A protein surface that places carboxylates beside exposed hydrocarbon poses a chemical problem. A binder has to cover the nonpolar groups, yet any charge it takes out of water needs a new partner. Our site, on a haloacid dehalogenase from Ectothiorhodospiraceae, is such a surface, and our binder is a helical miniprotein of 92 residues.

Target sequence: MTRRTLQAPIAAVTFDLDFTLWDLDGVLPHAEAVCHGLLEQHYPAVTQHVGAEGMRELRNQIAAERPDIAHDVTALRRAGLRRAGELAGYAGPILDTLVEEAFDVFLEARHAVRLYPDTLAMLRALQGRVRVGAITNGNADIARIGLDAYFDFALSAVDLGAAKPSHLVFDTAAGRAGVAAGQIVHVGDDVHSDVYGAAANGMQAVWLNRDNAAWPGDVPDVPHTPVSSLAELEGMLLGLIRESM

Starting binder: MERRRRRRAFLEEIEFFMDQAIRELAELRNEREFRERYSEYLRLAAPDFIEYLFLLEREGASPEEVEEAQEKRRAFKRRLEEARREFFRRRR

In silico complex, binder last:
Amino acid sequence: MTRRTLQAPIAAVTFDLDFTLWDLDGVLPHAEAVCHGLLEQHYPAVTQHVGAEGMRELRNQIAAERPDIAHDVTALRRAGLRRAGELAGYAGPILDTLVEEAFDVFLEARHAVRLYPDTLAMLRALQGRVRVGAITNGNADIARIGLDAYFDFALSAVDLGAAKPSHLVFDTAAGRAGVAAGQIVHVGDDVHSDVYGAAANGMQAVWLNRDNAAWPGDVPDVPHTPVSSLAELEGMLLGLIRESM
Amino acid sequence: MERRRRRRAFLEEIEFFMDQAIRELAELRNEREFRERYSEYLRLAAPDFIEYLFLLEREGASPEEVEEAQEKRRAFKRRLEEARREFFRRRR
């Protein structure tokens, strides 16, 4: 494992979302249950045919059949709902409404996240001092969380057609930040998509390692800065940002 | 004819509920309470529109009447989103 000390100048900070800015423990199973409950109550033929495990299996089948959307968790979930509705005998406007309503309640429930105690302090500390971006492989929306005012831009794998650790994602982020990659600190909890991805693409990589996990043997070693909390990172960044001003 | 008038009355009741929901959301200031009520209204409005669409199908309503119902359902979703954006804007 190769440690790196963060270095000035720092002109932008980009963040992963899930498990970086907020805790998602228990949220996705609950969102699945809310979606299932709507289907059970109003589209009972669907739940008689396909259970929660069956829905995951349908999405996996669709990803294999449709490589053009396999990266897009929203498209896969909507397509899975549509196929389940079709198998249950729904069609036309009833089927359209099934897909839209079931997805909407799932999406709302998956945004019932818990900010880490130090998230707002970090975002406030950066505001107005550096460019701040969000980079997600999922369908989290910072506006639904109420955090969009702290960000200059947000990128998702859905919108880009590519996911971290792809160079396209990090190149796009650097372009949106308007600075050289080496002046960007990328913060994430996922070693491959965030830490390896950022470092391999010329950014300063921060590993948010809350659980003191070991570096995975199957991810190539890259220079990075491990921290155990956003509060620890904030202390490092503010010193360096003042040096860069 | 009589069926169509009853369907229109049902749709008007749904719209009255939607207007009340938006007004109540606009008055909330506590984030936890807002999110709970928002999620509740999202779930409650969907059943009424779903029931209305099943009614339209059973009674053989025109494609134009079905599309009107879909547009009103989607318009309510936009009003909910606007209410959420306004909530967070005021809090800033």
């Amino acid at each position: 494992m190769t440690r790196r000390t963060l270095q000035a100048p720092i002109a932008a900070v980009t963040f992963d979302l899930d498990f970086t800015l907020w805790d998602l423990d228990g949220v996705l199973p609950h969102a699945e249950a809310v979606c299932h409950g709507l289907l059970e109550q109003h589209y009972p033929a669907v739940t008689q045919h396909v259970g929660a495990e069956g829905m995951r299996e349908l999405r996996n089948q669709i990803a294999a059949e449709r490589p053009d959307i396999a990266h897009d968790v929203t498209a896969l979930r909507r397509a899975g709902l549509r196929r389940a509705g079709e198998l249950a005998g729904y069609a036309g406007p009833i089927l359209d409404t099934l897909v839209e309503e079931a997805f909407d309640v799932f999406l709302e429930a998956r945004h019932a996240v818990r900010l880490y105690p130090d998230t707002l302090a970090m975002l406030r500390a950066l505001q107005g001092r550096v460019r701040v971006g969000a980079i997600t492989n999922g369908n989290a929306d910072i506006a639904r969380i109420g955090l969009d005012a702290y960000f200059d831009f947000a990128l998702s794998a859905v919108d880009l057609g590519a996911a971290k650790p792809s160079h396209l994602v990090f190149d796009t982020a650097a372009g949106r930040a308007g600075v050289a990659a080496g002046q960007i600190v990328h913060v994430g909890d996922d070693v491959h998509s965030d830490v390896y991805g950022a470092a391999a693409n010329g950014m300063q990589a921060v590993w948010l390692n809350r659980d003191n996990a070991a570096w995975p043997g199957d991810v190539p070693d890259v220079p990075h800065t491990p921290v155990s909390s956003l509060a620890e990172l904030e202390g490092m960044l503010l010193g360096l940002i003042r040096e860069s001003m | 004819m009589e069926r169509r008038r009853r369907r229109r009355a049902f749709l008007e009741e749904i719209e009255f509920f939607m207007d009340q929901a938006i007004r109540e959301l606009a008055e909330l200031r506590n984030e936890r309470e807002f999110r709970e009520r928002y999620s509740e209204y999202l779930r409650l409005a969907a059943p009424d529109f779903i029931e209305y669409l099943f009614l339209l199908e059973r009674e053989g309503a025109s494609p134009e009447e079905v599309e009107e119902a879909q547009e009103k359902r989607r318009a309510f979703k936009r009003r909910l989103e606007e209410a959420r954006r306004e909530f967070f804007r005021r809090r800033r």

All structures and effects described here come from computation, and none has been measured.

In the starting model, binder helix 2 lays mostly nonpolar side chains against the target, including its H42, Y43, I94 and V105. Binder helix 3 presents arginines and a lysine to the target's acidic E100, E101, D104 and E108, then runs past the target's R144, I145 and G146. Each variant is compared with its parent, the best design up to that point.

## Variant 1: R84Y

Once R84Y is made, the binder is predicted to grip the target about as tightly as the parent does. Binder R84, on helix 3, forms a salt bridge with target E108 but also lies against the like charge of target R144. Tyrosine gives up the bridge, removes the repulsion and hydrogen bonds to the R144 backbone. These changes plausibly cancel, and the parent stays.

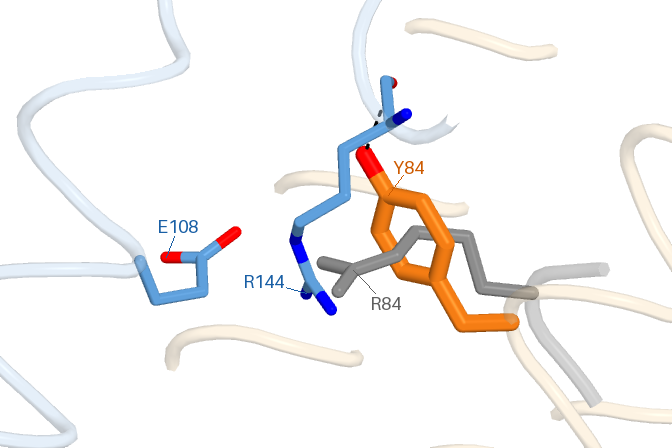
R84Y beside target E108 and R144, with the old side chain in gray, the new one in orange and target residues in blue. Only one of the repeated predictions is pictured each time, with dashes for its possible hydrogen bonds; the text counts only contacts that most of the models share.

## Variant 2: E57V

What E57V does to predicted binding is weaken it greatly. Binder E57, on helix 2, only grazes target I94, and valine makes no lasting contact. The losses lie elsewhere: binder F54 leaves target Y90, binder R73 leaves target T97, and binder R74 loses its salt bridge to target E100. The local contacts do not explain so large an effect. The mutation is dropped.

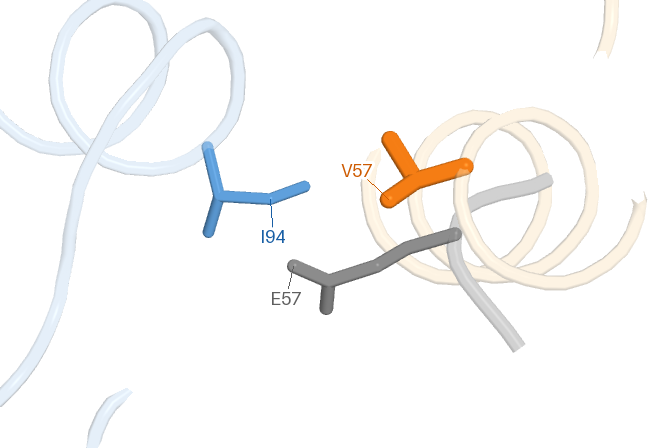
E57V shown with target I94.

## Variant 3: Y38F/F88W

It seems from the prediction that the Y38F/F88W variant binds the target more strongly than the parent. On helix 2, binder residue 38 rests against target E108 with or without its hydroxyl. On helix 3, tryptophan keeps the phenylalanine's contact with target I145 and G146 and adds a hydrogen bond to the backbone of target R144. Binder S39 also gains a hydrogen bond to target E108.

An indole offers both a broad face and an NH donor, which may suit a patch with exposed backbone. Neither mutation is tested alone, however, so the credit belongs to the pair. This variant becomes the parent.

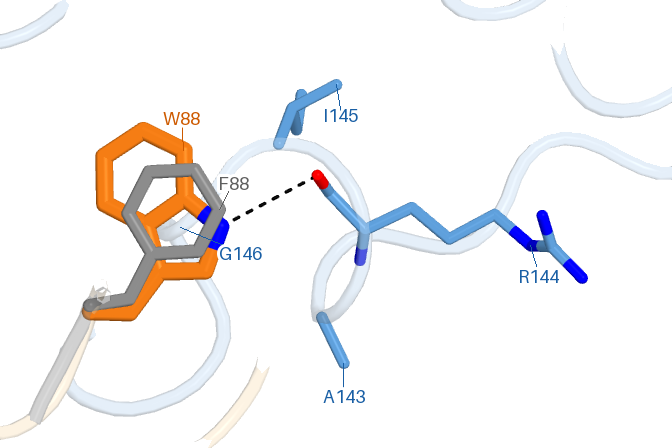
F88W beside target A143, R144, I145 and G146.

## Variant 4: P47S

The P47S variant should, by prediction, bind the target more tightly than the parent. Binder P47, in helix 2, sits against target H42. Serine keeps that contact and adds a hydrogen bond to the histidine. Nearby, binder R43 reaches target V105 and binder I50 reaches target L38 and E101, although the bond from binder S39 to target E108 disappears.

The gain could come from the hydroxyl or from removing proline, which lacks a backbone NH and tends to distort a helix. P47S is carried forward, making the parent Y38F/P47S/F88W.

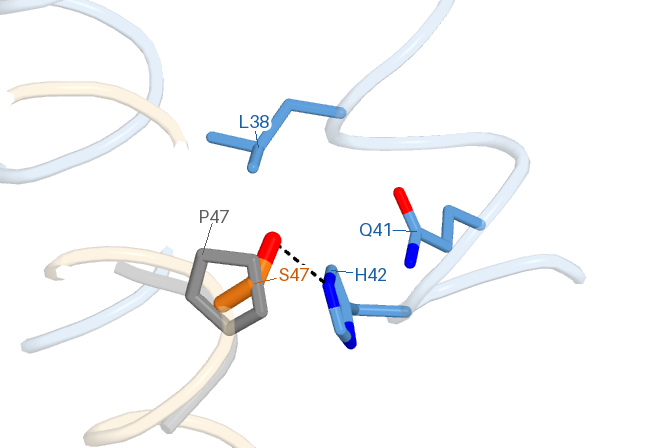
P47S beside target L38, Q41 and H42.

## Variant 5: R73K

The modeled complex suggests that R73K, versus the parent, does not change binding appreciably. Binder R73, on helix 3, bridges to target E100 and E101 and leans on target T97. Lysine keeps the salt bridges but not the threonine contact, and neighboring binder R74 lets go of E100. Positive charge may matter more here than the shape of the group carrying it. The parent is retained.

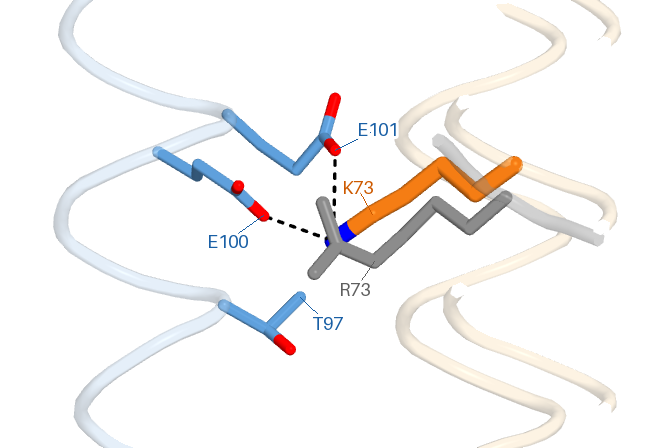
R73K with target T97, E100 and E101.

## Variant 6: L53V

Against the parent, L53V is predicted to leave binding essentially unchanged. Binder L53, on helix 2, touches target T97. The shorter valine meets target P93 and I94 instead, and binder E57 settles against the same residues. One nonpolar contact apparently substitutes for another, and we keep leucine.

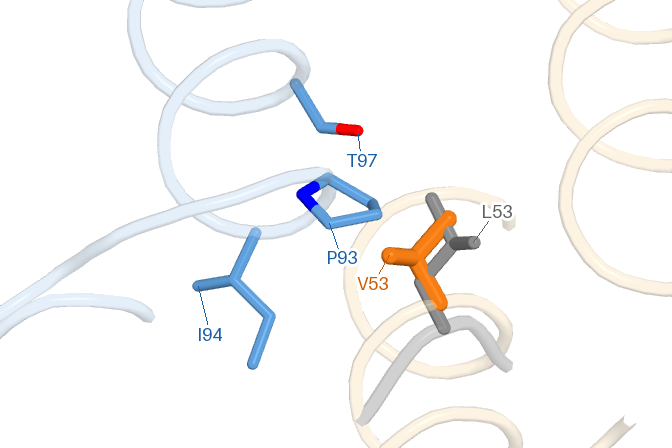
L53V near target P93, I94 and T97.

## Variant 7: R74Y

With R74Y in place, the binder is expected to hold the target about as firmly as the parent does. The salt bridge from binder R74, on helix 3, to target E100 gives way to a tyrosine that touches and hydrogen bonds to the same glutamate. A neutral donor seems sufficient, perhaps because binder R73 still supplies charge next door. The mutation is not adopted.

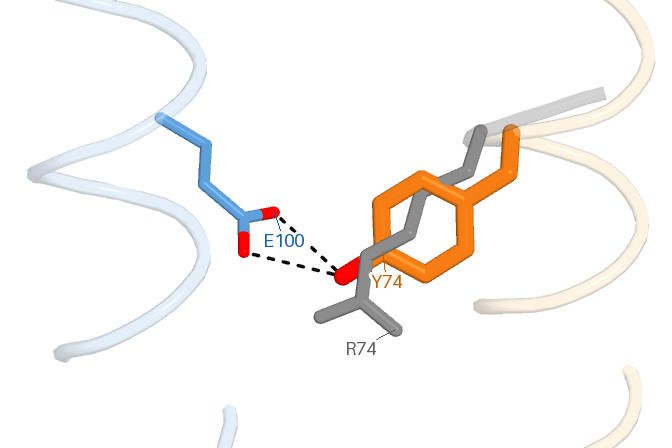
R74Y beside target E100.

## Variant 8: K77F

What K77F does to modeled binding is weaken it severely. Binder K77, on helix 3, forms salt bridges with target E101 and D104, whereas phenylalanine only brushes E101. The binder shifts on the target, and its F54, R73 and R74 lose their contacts with target Y90, T97 and E100, respectively. A ring with no charge or donor cannot satisfy the carboxylates, which probably explains the disruption. Lysine stays.

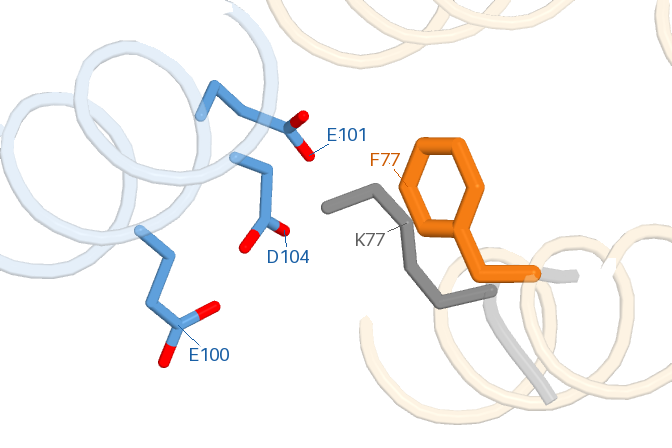
K77F with target E100, E101 and D104.

## Variant 9: I50V/E51K

It appears that the I50V/E51K variant binds about as strongly as the parent in the model. Both positions lie on helix 2. Binder I50 touches target L38, H42, Y43 and E101, while the smaller valine reaches only H42 and Y43. Binder residue 51 lies against target H42 with either charge. The site tolerates the pair, though opposing effects could be hidden within it. The parent stands.

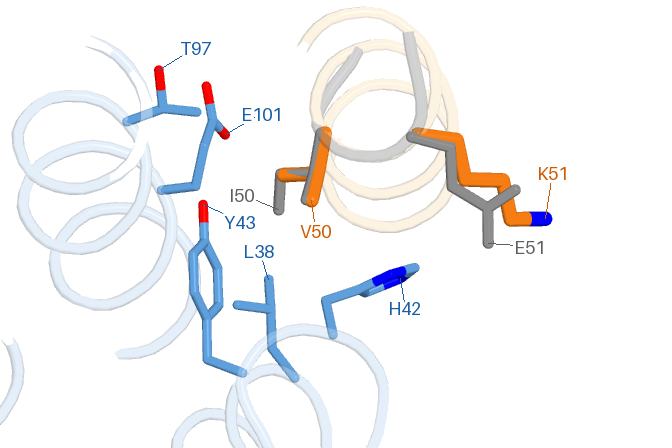
I50V and E51K with target L38, H42, Y43, T97 and E101.

## Variant 10: R43L/E57V

The R43L/E57V variant should bind about as well as the parent, according to the prediction. Binder R43, on helix 2, lies across target V34 and V105, and leucine moves to target L38. Binder V57 now contacts target I94, and binder L53 gains target P93 and I94.

Recall that E57V alone carries a large predicted penalty in the starting design. Valine is therefore not unsuitable in itself, and its effect seems to depend on the surrounding sequence. Neither mutation is kept.

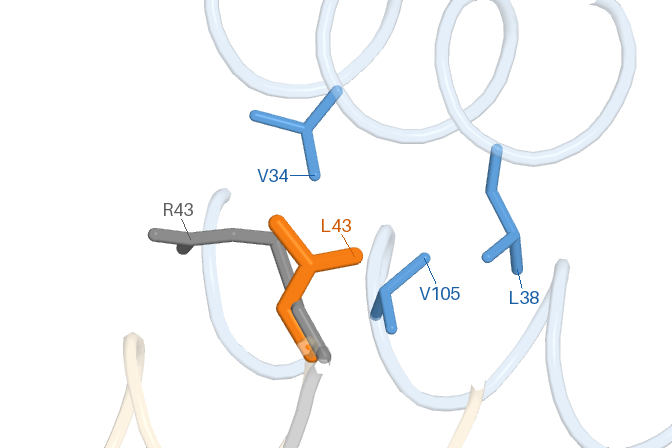
R43L near target V34, L38 and V105.

## Variant 11: R73V/R84A

The calculation suggests that R73V/R84A loosens binding greatly relative to the parent. It yields no reliable placement of the binder, so we cannot describe new contacts. In the parent, these helix 3 arginines pair with target acids, R73 with E100 and E101, and R84 with E108. Small nonpolar side chains can do neither job. Lost charge pairing is a reasonable inference, but we cannot assign it to either mutation alone. The variant is discarded.

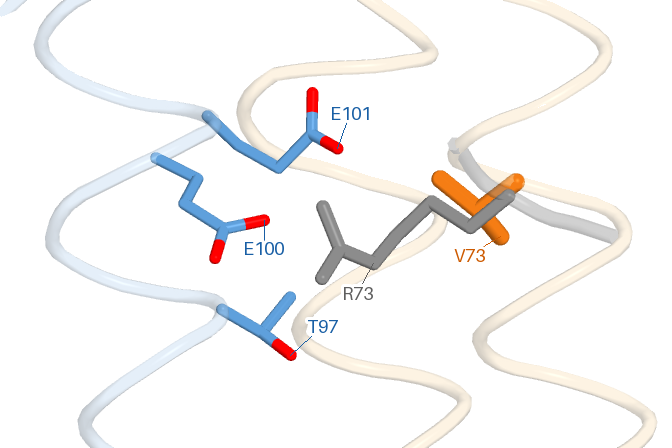
R73V with target T97, E100 and E101, the variant being laid onto the earlier design's pose.

## Variant 12: S47A

Against the parent, S47A is predicted to leave the binder about equally effective. Alanine loses the serine's hydrogen bond to target H42 and scarcely reaches the ring, and binder E51 also loses touch with it. This helps us interpret P47S: since the hydroxyl looks dispensable, the predicted gain more likely comes from removing proline. Serine remains in the parent.

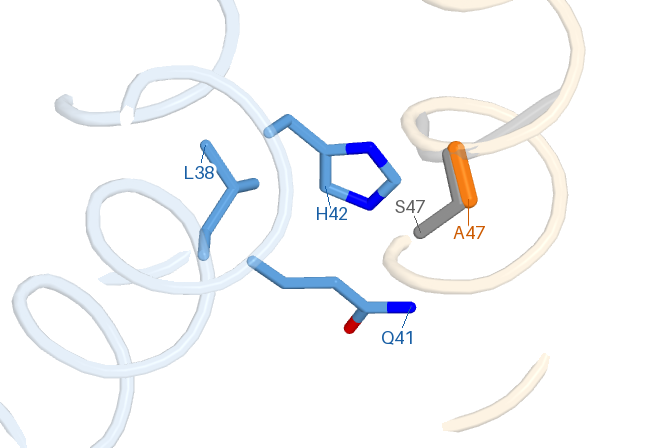
S47A beside target L38, Q41 and H42.

## Variant 13: R43L

Once R43L is made by itself, the binder is expected to grip about as tightly as the parent. Leucine again trades target V34 and V105 for target L38. Arginine here seems to act through its hydrocarbon portion, a role that leucine can also fill. The parent is unchanged.

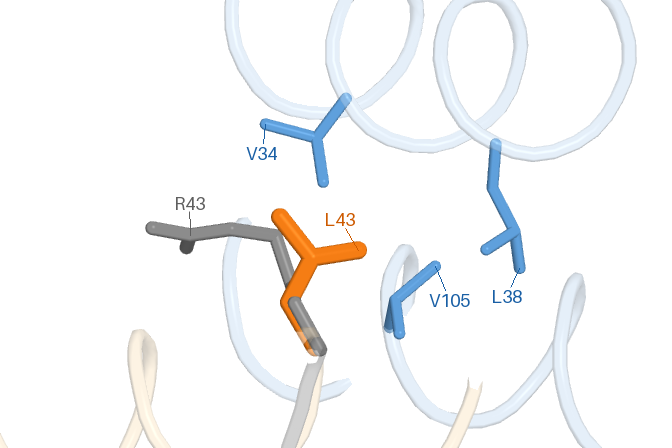
R43L shown with target V34, L38 and V105.

## Variant 14: S39A

What S39A does to computed binding is leave it much as it is. In this parent, binder S39 on helix 2 makes only glancing contact with target E108, as does alanine. The hydroxyl has no steady partner to lose, and the mutation is set aside.

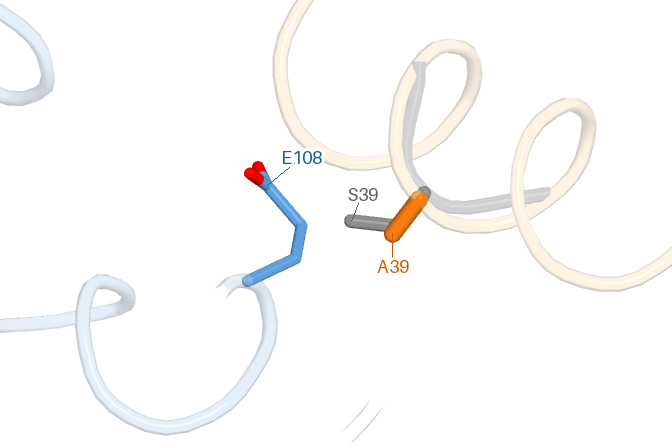
S39A beside target E108.

## Variant 15: S39M

It seems that the S39M variant matches the parent in predicted binding strength. Where serine hardly meets target E108, methionine extends across target V105, E108 and A109. Binder R43, however, loses V105. The new side chain may largely take over surface that was already covered, so added contact need not mean added strength. We keep serine.

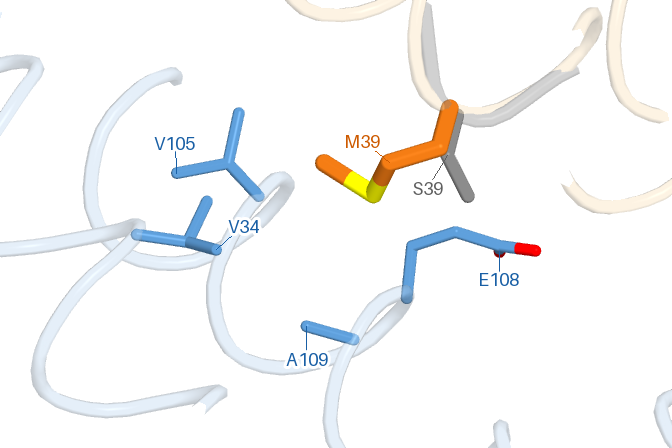
S39M with target V34, V105, E108 and A109.

## Variant 16: R35A/E57F

The R35A/E57F variant should bind as well as the parent, as modeled. On helix 2, binder R35 only skims target A112, and alanine has no persistent contact. Phenylalanine at binder position 57 covers target P93 and I94, which the glutamate largely misses, and binder L53 gains I94. The ring suits this nonpolar patch chemically, but the pair brings no net benefit and is not carried forward.

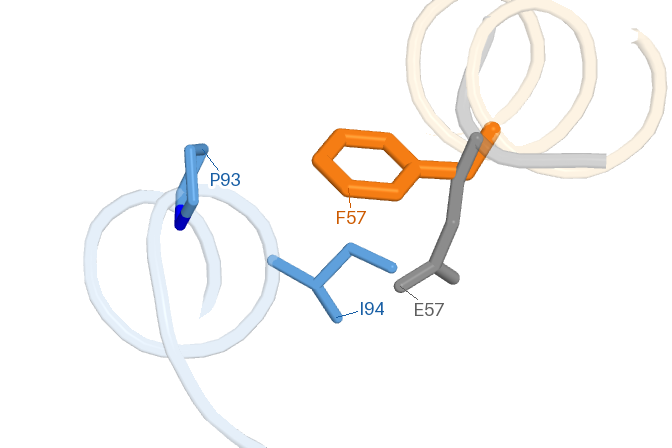
E57F beside target P93 and I94.

## Variant 17: L53I

The modeled complex suggests that L53I binds much as the parent does. Like valine, isoleucine moves from target T97 to target P93 and I94, and binder E57 gains contact with I94. This position appears to accept several aliphatic shapes with little preference. The parent is retained.

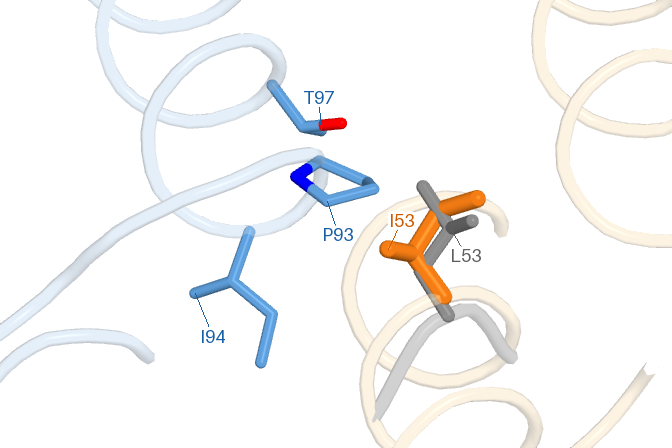
L53I near target P93, I94 and T97.

## What this target asks of a binder

The best design overall is Y38F/P47S/F88W, from variant 4. It is predicted to bind far better than the starting design, with a confidently modeled interface.

Final binder: MERRRRRRAFLEEIEFFMDQAIRELAELRNEREFRERFSEYLRLAASDFIEYLFLLEREGASPEEVEEAQEKRRAFKRRLEEARREFWRRRR

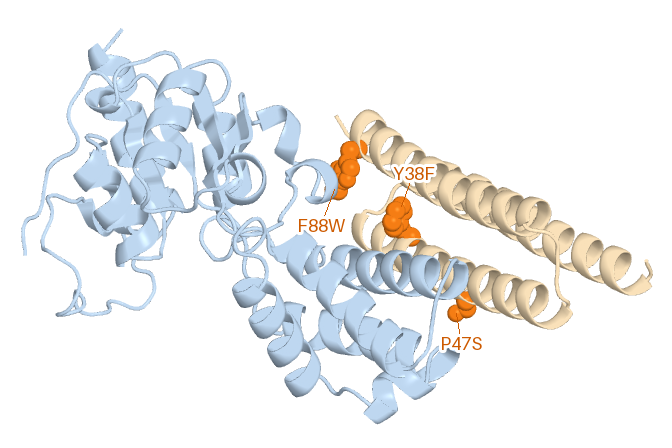
The whole final complex, with the target in pale blue, the binder in pale orange and side chains that differ from the start as orange spheres.

The predictions favor positive charge on binder helix 3, facing the target's acids. The clearest case is lysine at position 77, opposite target E101 and D104. Binder position 73 accepts arginine or lysine, while 74 and 84 each tolerate a hydrogen-bonding tyrosine. They also favor tryptophan at binder position 88, against target R144 to G146, together with phenylalanine at 38.

On helix 2, the favored design has a small residue other than proline at position 47, opposite target H42. Binder L42, I50, L53 and F54 provide nonpolar cover, although L42 and F54 are never varied. Extra nonpolar contact from binder positions 39 and 57 brings no predicted gain in the variants tried.

The predictions argue against phenylalanine at binder position 77 and against replacing both R73 and R84 with small nonpolar residues. Valine at 57 calls for caution, since its predicted effect depends on the rest of the binder.